The target is the DUF7572 domain-containing protein from Bernalvirus.

Target sequence: MATATRIPDVPGWAPGTQHYNTDDGNTIAVCVDVGPNQDTIGYLNETLTALVGHPIASRHNVIQQPTTIIDCYPDGTVEHLTPMHTFPPGTSHEDALRQAGYQVIT

Starting minibinder: SLAEELLDILDNNDEAEALRKILEIIYASKDPGEAAYAGLKIAQRLADLSGNPELRERMYDAARGVFPGQADIVLSLIKEFLEIKLKIVESQ

Structure prediction before any mutation:
């Protein structure tokens, strides 16, 4: 069973994100969408609209986004947005890590 | 990386020409996660150039909030955003 040890928050990630080092040599990010009405796609759409000053693309439903685990470089950066694991919305950081097979070390 | 390539294009060309080149590359990409990430970096750079600190912060917050399973949706929004931005720039 691999272990995951929490590391300090890496700058540039959303507040619902925690970073961990694993004993198999990886750095991972666990992203939990906080708040029942937060919709990251909706917020991105509104922000892009404000930036360009013109309506963009069809409306998206306001839904809580799934919990994800992402493989990162040791410095916490990524080159892609493809998750290693996806879990139902509302899955906590610890539950996601346990379901992915990690033992969490604090 | 693709993000570095697109940022270089944006920084070294007339804005309309840069946006045309960037869109061509994004439409040709076979990796939605890579293209979405690179497009978010372009949007962040355009927010930097807007001269509006609140909008800049919003754009960085929005990009940080995107989850990996959303790459296709993010890419769709990025394509539309860039197409509209290009039309606006071309109308000036």
């Amino acid at each position: 069973m691999a272990t995951a040890t929490r590391i300090p928050d890496v700058p540039g990630w959303a507040p619902g994100t925690q970073h961990y080092n694993t004993d198999d040599g990886n750095t991972i990010a666990v992203c939990v969408d906080v708040g029942p009405n937060q919709d990251t796609i909706g917020y991105l759409n509104e922000t892009l609209t404000a930036l360009v000053g013109h309506p963009i693309a069809s409306r998206h439903n306001v839904i809580q986004q799934p919990t994800t685990i992402i493989d990162c470089y040791p410095d916490g950066t990524v080159e892609h947005l493809t998750p290693m694991h996806t879990f139902p919305p509302g899955t906590s950081h610890e539950d996601a890590l346990r379901q992915a097979g990690y033992q969490v070390i604090t | 990386s693709l993000a570095e390539e697109l940022l270089d294009i944006l920084d070294n060309n007339d804005e309309a020409e840069a946006l045309r080149k960037i869109l061509e590359i994004i439409y040709a990409s076979k990796d939605p996660g890579e293209a979405a990430y690179a497009g978010l970096k372009i949007a962040q750079r355009l927010a930097d150039l807007s001269g509006n600190p609140e909008l800049r912060e919003r754009m960085y917050d929005a990009a940080r909030g995107v989850f990996p399973g959303q790459a296709d949706i993010v890419l769709s929004l990025i394509k539309e955003f860039l197409e509209i931005k290009l039309k606006i720039v071309e109308s000036q």

All structures and binding changes described here are computational predictions, not experimental observations.

## Mutant 1: Tyr37Ile/Leu40Phe/Arg64Ile

Relative to the starting design, our first parent sequence, Tyr37Ile/Leu40Phe/Arg64Ile is predicted to disfavor complex formation. In the parent, Leu40 on binder helix 3 rests against target Leu44. Binder Tyr37 grazes target Val78, Glu79 and Leu81, and Arg64 on helix 4 grazes target Gly12 and Trp13. The mutant cannot be placed reliably on the target, so no single edit can be blamed.

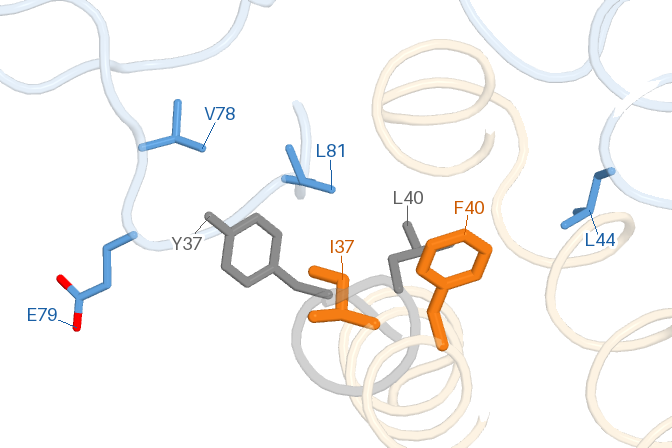
Tyr37Ile and Leu40Phe, with old side chains in gray, new ones in orange, and target Leu44, Val78, Glu79 and Leu81 in blue. Only one of the repeated predictions is pictured each time, with dashes for its possible hydrogen bonds; the text goes by what most predictions agree on, which may be fewer bonds.

## Mutant 2: Leu46Met

The calculations indicate that Leu46Met disfavors complex formation compared with the parent sequence. Leu46, on binder helix 3, only brushes target Leu51, yet with methionine there is no dependable binding mode. So light a contact does not explain the loss.

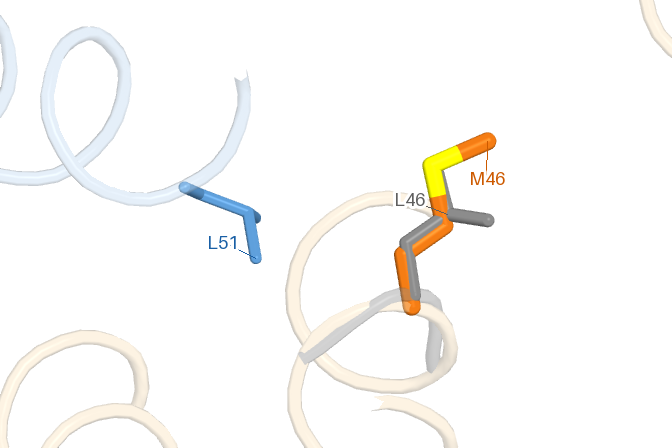
Leu46Met beside target Leu51, with the mutant laid onto the parent's pose.

## Mutant 3: Ala43Leu/Asp61Glu/Arg64Ala

Carrying Ala43Leu/Asp61Glu/Arg64Ala, the binder is impaired in predicted binding relative to the parent sequence. All three original residues make marginal contacts: Ala43 on helix 3 with target Leu48 and Leu51, Asp61 on helix 4 with target Tyr43, and Arg64 with target Gly12 and Trp13. The mutant's placement is uncertain, and the effects of the edits cannot be separated.

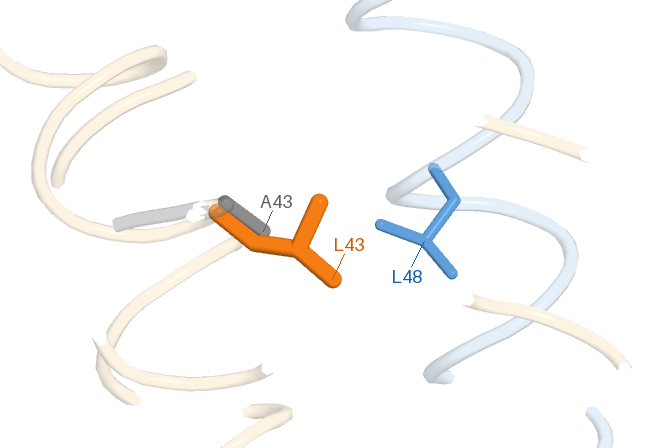
Ala43Leu near target Leu48, with the mutant superposed on the parent's pose.

## Mutant 4: Arg58Ser/Gln70Asn/Ile84Arg

Relative to the parent sequence, Arg58Ser/Gln70Asn/Ile84Arg seems to leave modelled complex formation about the same. The shorter Ser58 on binder helix 4 keeps only a faint contact with target Thr47, and Asn70 on helix 5 no longer reaches target Ile41. Binder Arg84 covers target Val52, His54 and Ile56 as isoleucine did, presumably using its aliphatic stem. New packing elsewhere, including binder Val66 against target Pro36 and Leu44, may offset the losses. The parent is kept.

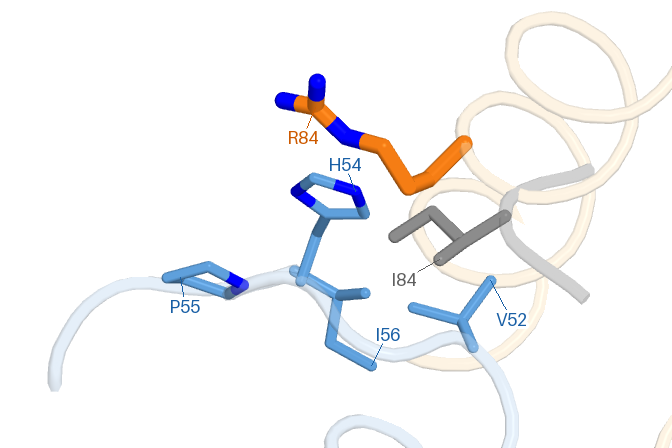
Ile84Arg with target Val52, His54, Pro55 and Ile56.

## Mutant 5: Leu40Met/Ala43Gly/Phe81Gln

By calculation, Leu40Met/Ala43Gly/Phe81Gln disfavors complex formation compared with the parent sequence. Phe81 on binder helix 5 normally sits in a hydrophobic cluster of target Leu48, Leu51, Val52 and Ile56, while binder Leu40 and Ala43 face the same target helix. The mutant yields no convincing complex. Putting a polar amide into that cluster is a plausible cause, but glycine can also destabilize a helix, and no edit is isolated.

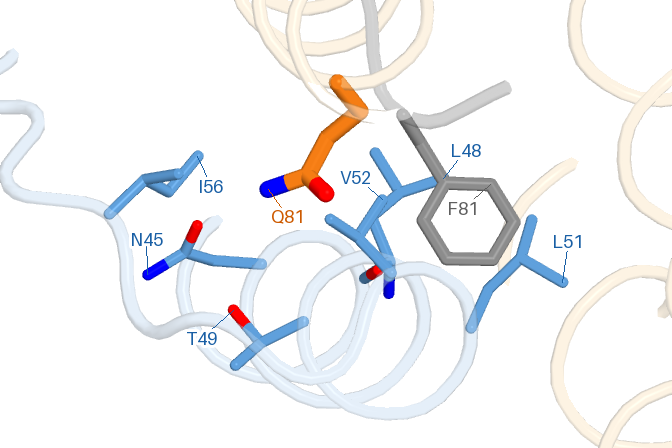
Phe81Gln with target Asn45, Leu48, Thr49, Leu51, Val52 and Ile56.

## Mutant 6: Asp61Asn/Gly65Arg/Phe67Pro

With Asp61Asn/Gly65Arg/Phe67Pro, predicted binding is essentially unchanged from the parent sequence. On binder helix 4, Asp61 and Gly65 hardly engage the target, whereas both replacements lean on target Tyr43. In the following loop, Pro67 retains the phenylalanine's contact with target Thr40 and adds Ala14. The extra contacts bring no net benefit, and the edits are not kept.

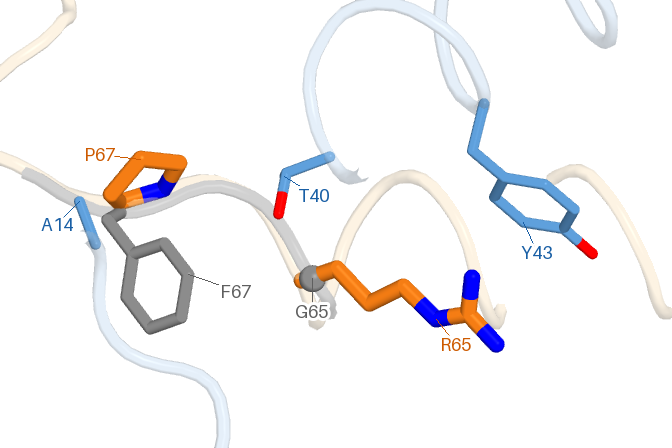
Phe67Pro and Gly65Arg with target Ala14, Thr40 and Tyr43, the old binder laid onto the new pose.

## Mutant 7: Leu77Met

Against the parent sequence, Leu77Met is predicted to leave complex formation largely unaffected. Leu77, on binder helix 5, lies against target Leu44 and Asn45. The longer, more flexible methionine also reaches target Ile41, Ile56 and Ser58, but binder Ala62 loses target Thr47 and binder Ile84 loses target Ile56. It looks like an even trade, and leucine stays.

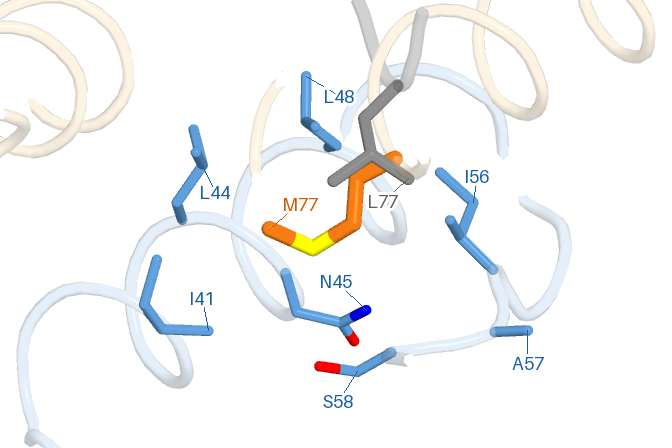
Leu77Met among target Ile41, Leu44, Asn45, Ile56 and Ser58.

## Mutant 8: Gly65Met

The calculations indicate that Gly65Met favors complex formation over the parent sequence. Glycine, near the end of binder helix 4, has no side chain and only skims target Ala14 and Thr40. Methionine packs against target Thr40 and Tyr43, and nearby binder Phe67 picks up target Val32. A flexible nonpolar chain suits a threonine methyl and an aromatic ring, so it probably fills vacant space, and replacing glycine may also steady the helix. This mutant becomes the parent sequence.

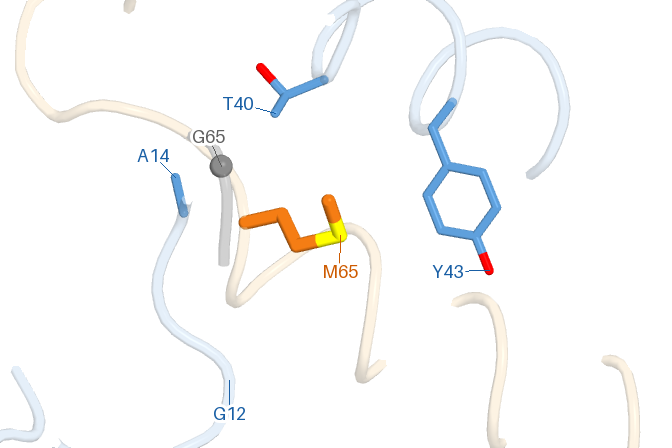
Gly65Met with target Gly12, Ala14, Thr40 and Tyr43.

## Mutant 9: Lys85Met

Carrying Lys85Met, the binder is expected to bind less well than the new parent sequence. Both side chains at this helix 5 position contact target Val52, so the added hydrophobicity gains no new partner. Farther away, binder Tyr37 loses its packing and backbone hydrogen bond with target Val78, while binder Phe67 gains target Trp13. The local contacts do not explain the result, though the binder may sit differently.

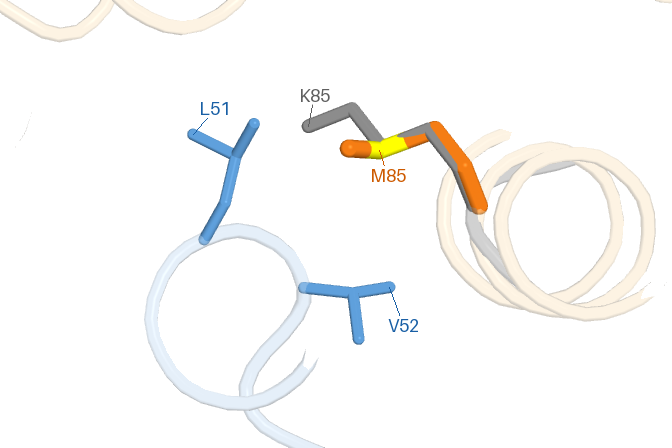
Lys85Met beside target Leu51 and Val52, the old binder superposed on the new pose.

## Mutant 10: Ala43Met/Phe67Thr/Asp72Glu

Relative to the parent sequence, Ala43Met/Phe67Thr/Asp72Glu is predicted to strongly favor complex formation. Binder Met43 packs against target Leu48, which alanine scarcely reached, a sensible pairing of two nonpolar chains. In the binder loop, Phe67 spread over target Ala14, Cys31, Val32 and Asp33, whereas the compact threonine keeps just Cys31. Position 72, on helix 5, has no persistent target contact with either acid.

Elsewhere, binder Met65 gains target Ala14, binder Pro68 trades target Cys31 for Thr68, and binder Ser76 forms a hydrogen bond with target Arg59. Better filling near Leu48 and a slimmer loop may let the binder seat more closely, but no edit can take the credit alone. All three are carried into the parent sequence.

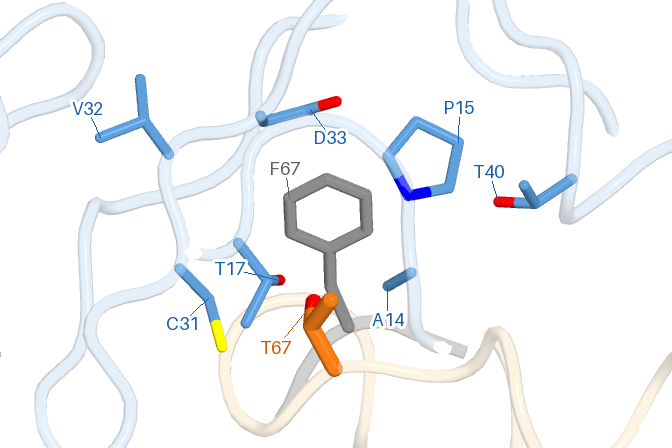
Phe67Thr with target Ala14, Cys31, Val32, Asp33 and Thr40.

## Mutant 11: Gly33Met

According to the calculations, Gly33Met strongly disfavors complex formation compared with the updated parent sequence. Gly33, early in binder helix 3, lightly touches target Leu81 and Thr82, and the mutant has no reliable docked arrangement. Unlike position 65, this glycine site may lack room for a long side chain, or may need glycine's backbone freedom.

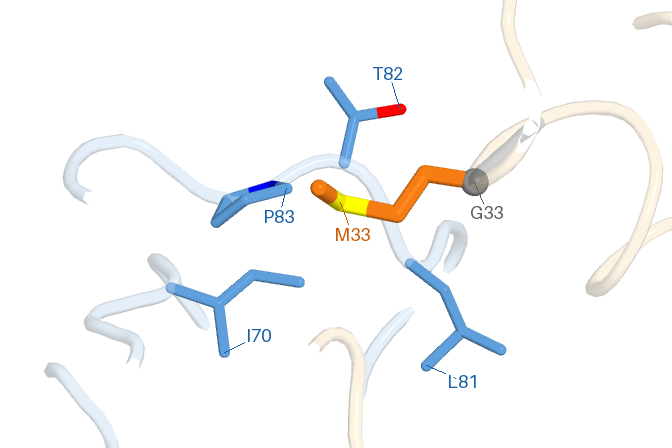
Gly33Met near target Ile70, Leu81, Thr82 and Pro83, with the mutant laid onto the parent's pose.

## Mutant 12: Ala36Gly/Gly69Ala/Val74Asp

With Ala36Gly/Gly69Ala/Val74Asp, the binder is greatly impaired in predicted binding relative to the parent sequence. In the parent, binder Ala36 grazes target Leu81, Gly69 on helix 5 grazes target Gln65, Pro66 and Thr68, and Val74 packs against target Leu44. No trustworthy complex emerges after the edits. Burying a carboxylate against leucine would be costly, although the other two changes could contribute.

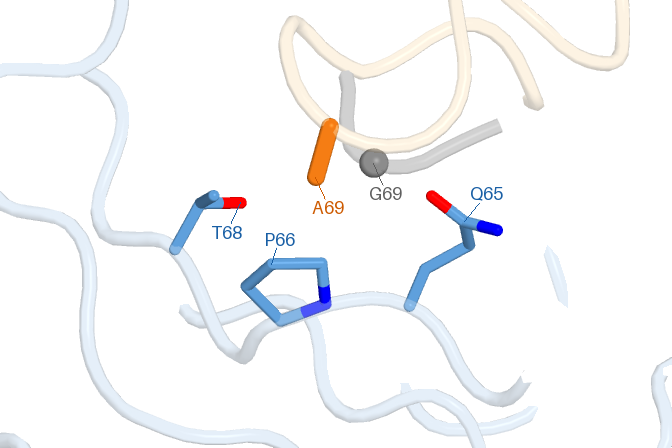
Gly69Ala with target Gln65, Pro66 and Thr68.

## Mutant 13: Ala36Ile

Relative to the parent sequence, Ala36Ile seems to disfavor complex formation in the model. Isoleucine turns a light touch on target Leu81 into real packing, but Leu40, one turn along binder helix 3, loses target Leu44. The bulky, beta-branched side chain may nudge the helix, buying one contact at the price of a more useful one.

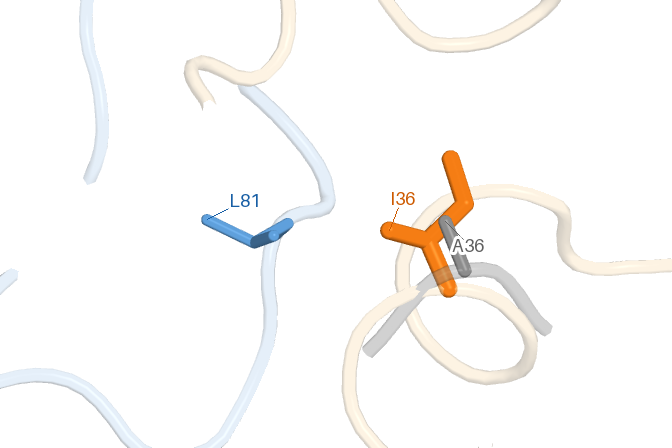
Ala36Ile next to target Leu81.

## Mutant 14: Leu77Gln

The calculations indicate that Leu77Gln is roughly neutral compared with the parent sequence. Like leucine, glutamine packs against target Leu44 and Arg59, and its amide hydrogen-bonds to target Asn45 and the backbone of Ile41. Those bonds probably repay the cost of burying a polar group. Binder Gln70 and Glu80 also gain contacts, while binder Met65 loses target Ala14 and Tyr43. Leucine is retained.

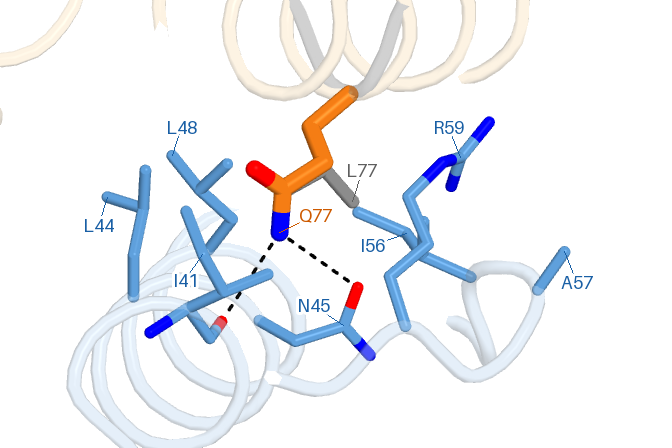
Leu77Gln with target Ile41, Leu44, Asn45 and Arg59.

## Mutant 15: Arg58Leu

Carrying Arg58Leu, the binder has weaker predicted binding than the parent sequence. Arginine on helix 4 lies against target Thr47, while leucine packs against target Tyr43 instead. Losing Thr47 is an incomplete explanation, since serine mostly gave it up in mutant 4 without a net penalty. The position may simply prefer a polar residue.

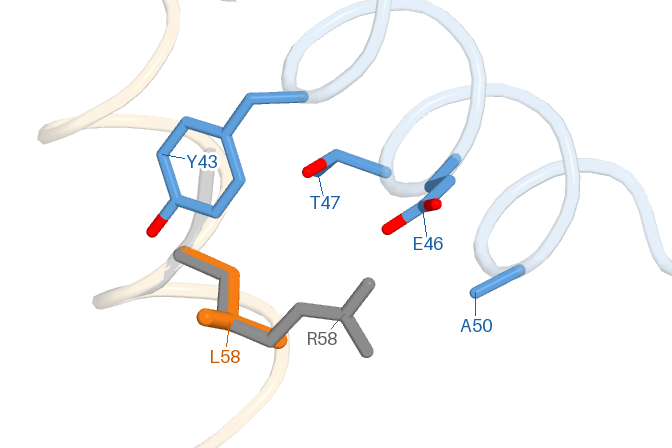
Arg58Leu with target Tyr43, Glu46, Thr47 and Ala50.

## Mutant 16: Gly33Ser/Met43Ala/Met65Tyr

Against the parent sequence, Gly33Ser/Met43Ala/Met65Tyr is predicted to strongly disfavor complex formation. The edits add a side chain beside target Leu81 and Thr82, remove the methionine that reaches target Leu48, and put a rigid ring where methionine fits among target Ala14, Thr40 and Tyr43. Any of these could hurt, and without a credible bound structure they cannot be ranked.

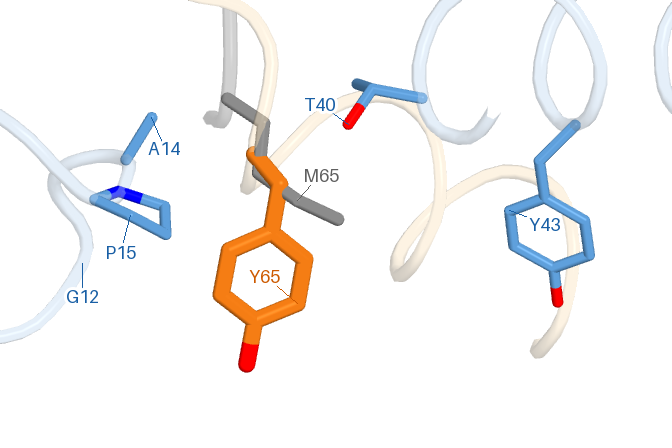
Met65Tyr with target Gly12, Ala14, Pro15, Thr40 and Tyr43.

## Mutant 17: Ala62Leu/Gln70Asn/Leu77Gln

By calculation, Ala62Leu/Gln70Asn/Leu77Gln strongly disfavors complex formation compared with the parent sequence. Leu62 on binder helix 4 meets target Tyr43 and Leu44, just as alanine did. Binder Asn70 loses glutamine's hydrogen bond to target Thr40 and its packing against Ile41. Binder Gln77 touches target Leu44 and Arg59 but lacks the hydrogen bonds seen in mutant 14.

Binder Leu40 and Met59 also lose target Leu44 and Leu48, respectively. Since the other two edits appeared in neutral mutants, I suspect that Leu62 wedges the surfaces apart, but it is not tested alone.

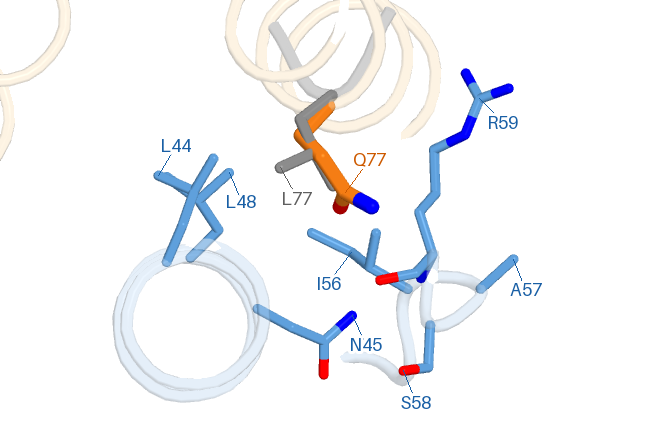
Leu77Gln with target Leu44, Asn45, Leu48, Ile56 and Arg59.

## Mutant 18: Ile73Trp

With Ile73Trp, the binder is impaired in computed binding relative to the parent sequence. Ile73 on helix 5 fits among target Ile41, Arg59 and Gln65. Tryptophan keeps two of these but exchanges Arg59 for target Asn61. Binder Ser76 and Leu77 lose their contacts with that arginine too, which suggests that the large indole disrupts the small network around it.

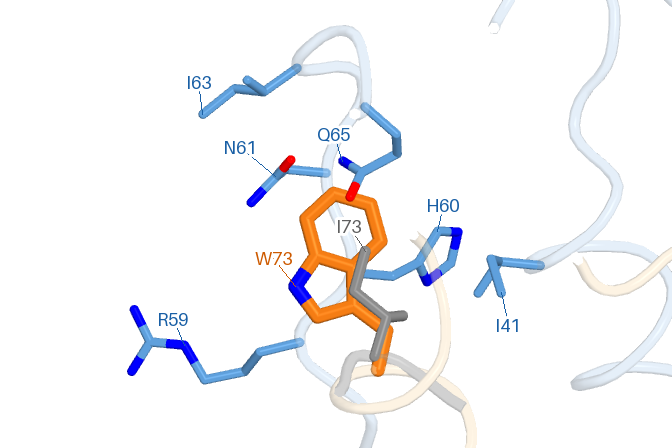
Ile73Trp with target Ile41, Arg59, Asn61 and Gln65.

## Mutant 19: Asp61Met

Relative to the parent sequence, Asp61Met is predicted to leave complex formation about the same. Methionine on binder helix 4 lies against target Tyr43, which aspartate only brushed, while binder Met65 loses target Ala14. As in mutant 6, closer contact from position 61 brings no clear gain, and the parent is kept.

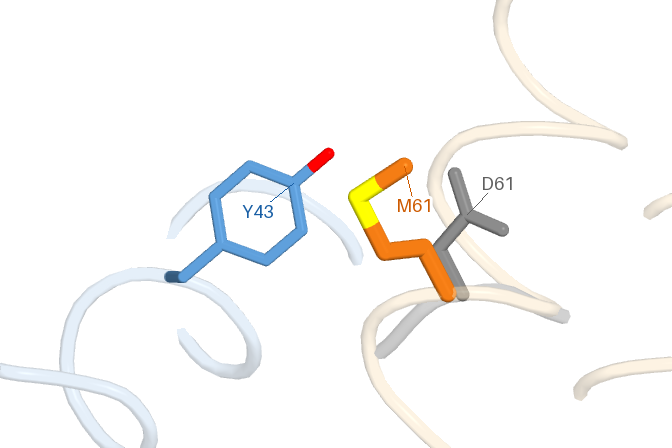
Asp61Met beside target Tyr43.

## The resulting design

The best design by prediction is mutant 10, which carries Ala43Met/Gly65Met/Phe67Thr/Asp72Glu relative to the start. It is expected to bind far better than the starting design, and its interface is modelled with confidence.

Final sequence: SLAEELLDILDNNDEAEALRKILEIIYASKDPGEAAYAGLKIMQRLADLSGNPELRERMYDAARMVTPGQAEIVLSLIKEFLEIKLKIVESQ

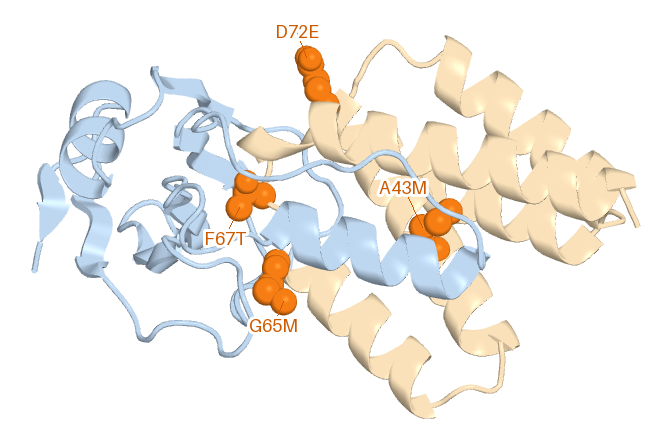
The whole final complex, with the target in pale blue, the binder in pale orange and the side chains that differ from the start as orange spheres.

## What this target wants

The predictions favor nonpolar coverage of the target helix running from Thr40 to Val52. Binder Leu40, Ala62, Val74 and Leu77 surround target Leu44, and binder Met43, Met59 and Phe81 cover target Leu48. Binder Ala47, Leu55, Phe81 and Ile84 continue the patch over target Leu51 and Val52. Methionine at binder position 65, against target Thr40 and Tyr43, is the one gain traced to a single edit. Met43, Thr67 and Glu72 are supported only as a set.

Around this core, binder Tyr37 and Pro68 hold the region around target Leu81, and polar side chains find specific partners. Binder Asp31 hydrogen-bonds to target Thr82, and binder Gln70 to target Thr40. Target Arg59 takes a hydrogen bond from binder Ser76 and a salt bridge from binder Glu80, with binder Ile73 packed alongside.

On the binder, the predictions favor keeping Gly33 and Ala36 small, probably Ala62 as well, and avoiding tryptophan at 73. They also favor leaving Leu46, Arg58 and Lys85 alone. Polar replacements for Val74 and Phe81 look risky, though that evidence comes from combined edits. Position 61 tolerates methionine, and position 77 accepts methionine or a hydrogen-bonded glutamine, without a predicted gain. Added bulk seems worthwhile only where it fills free space and leaves the packing on the target helix intact.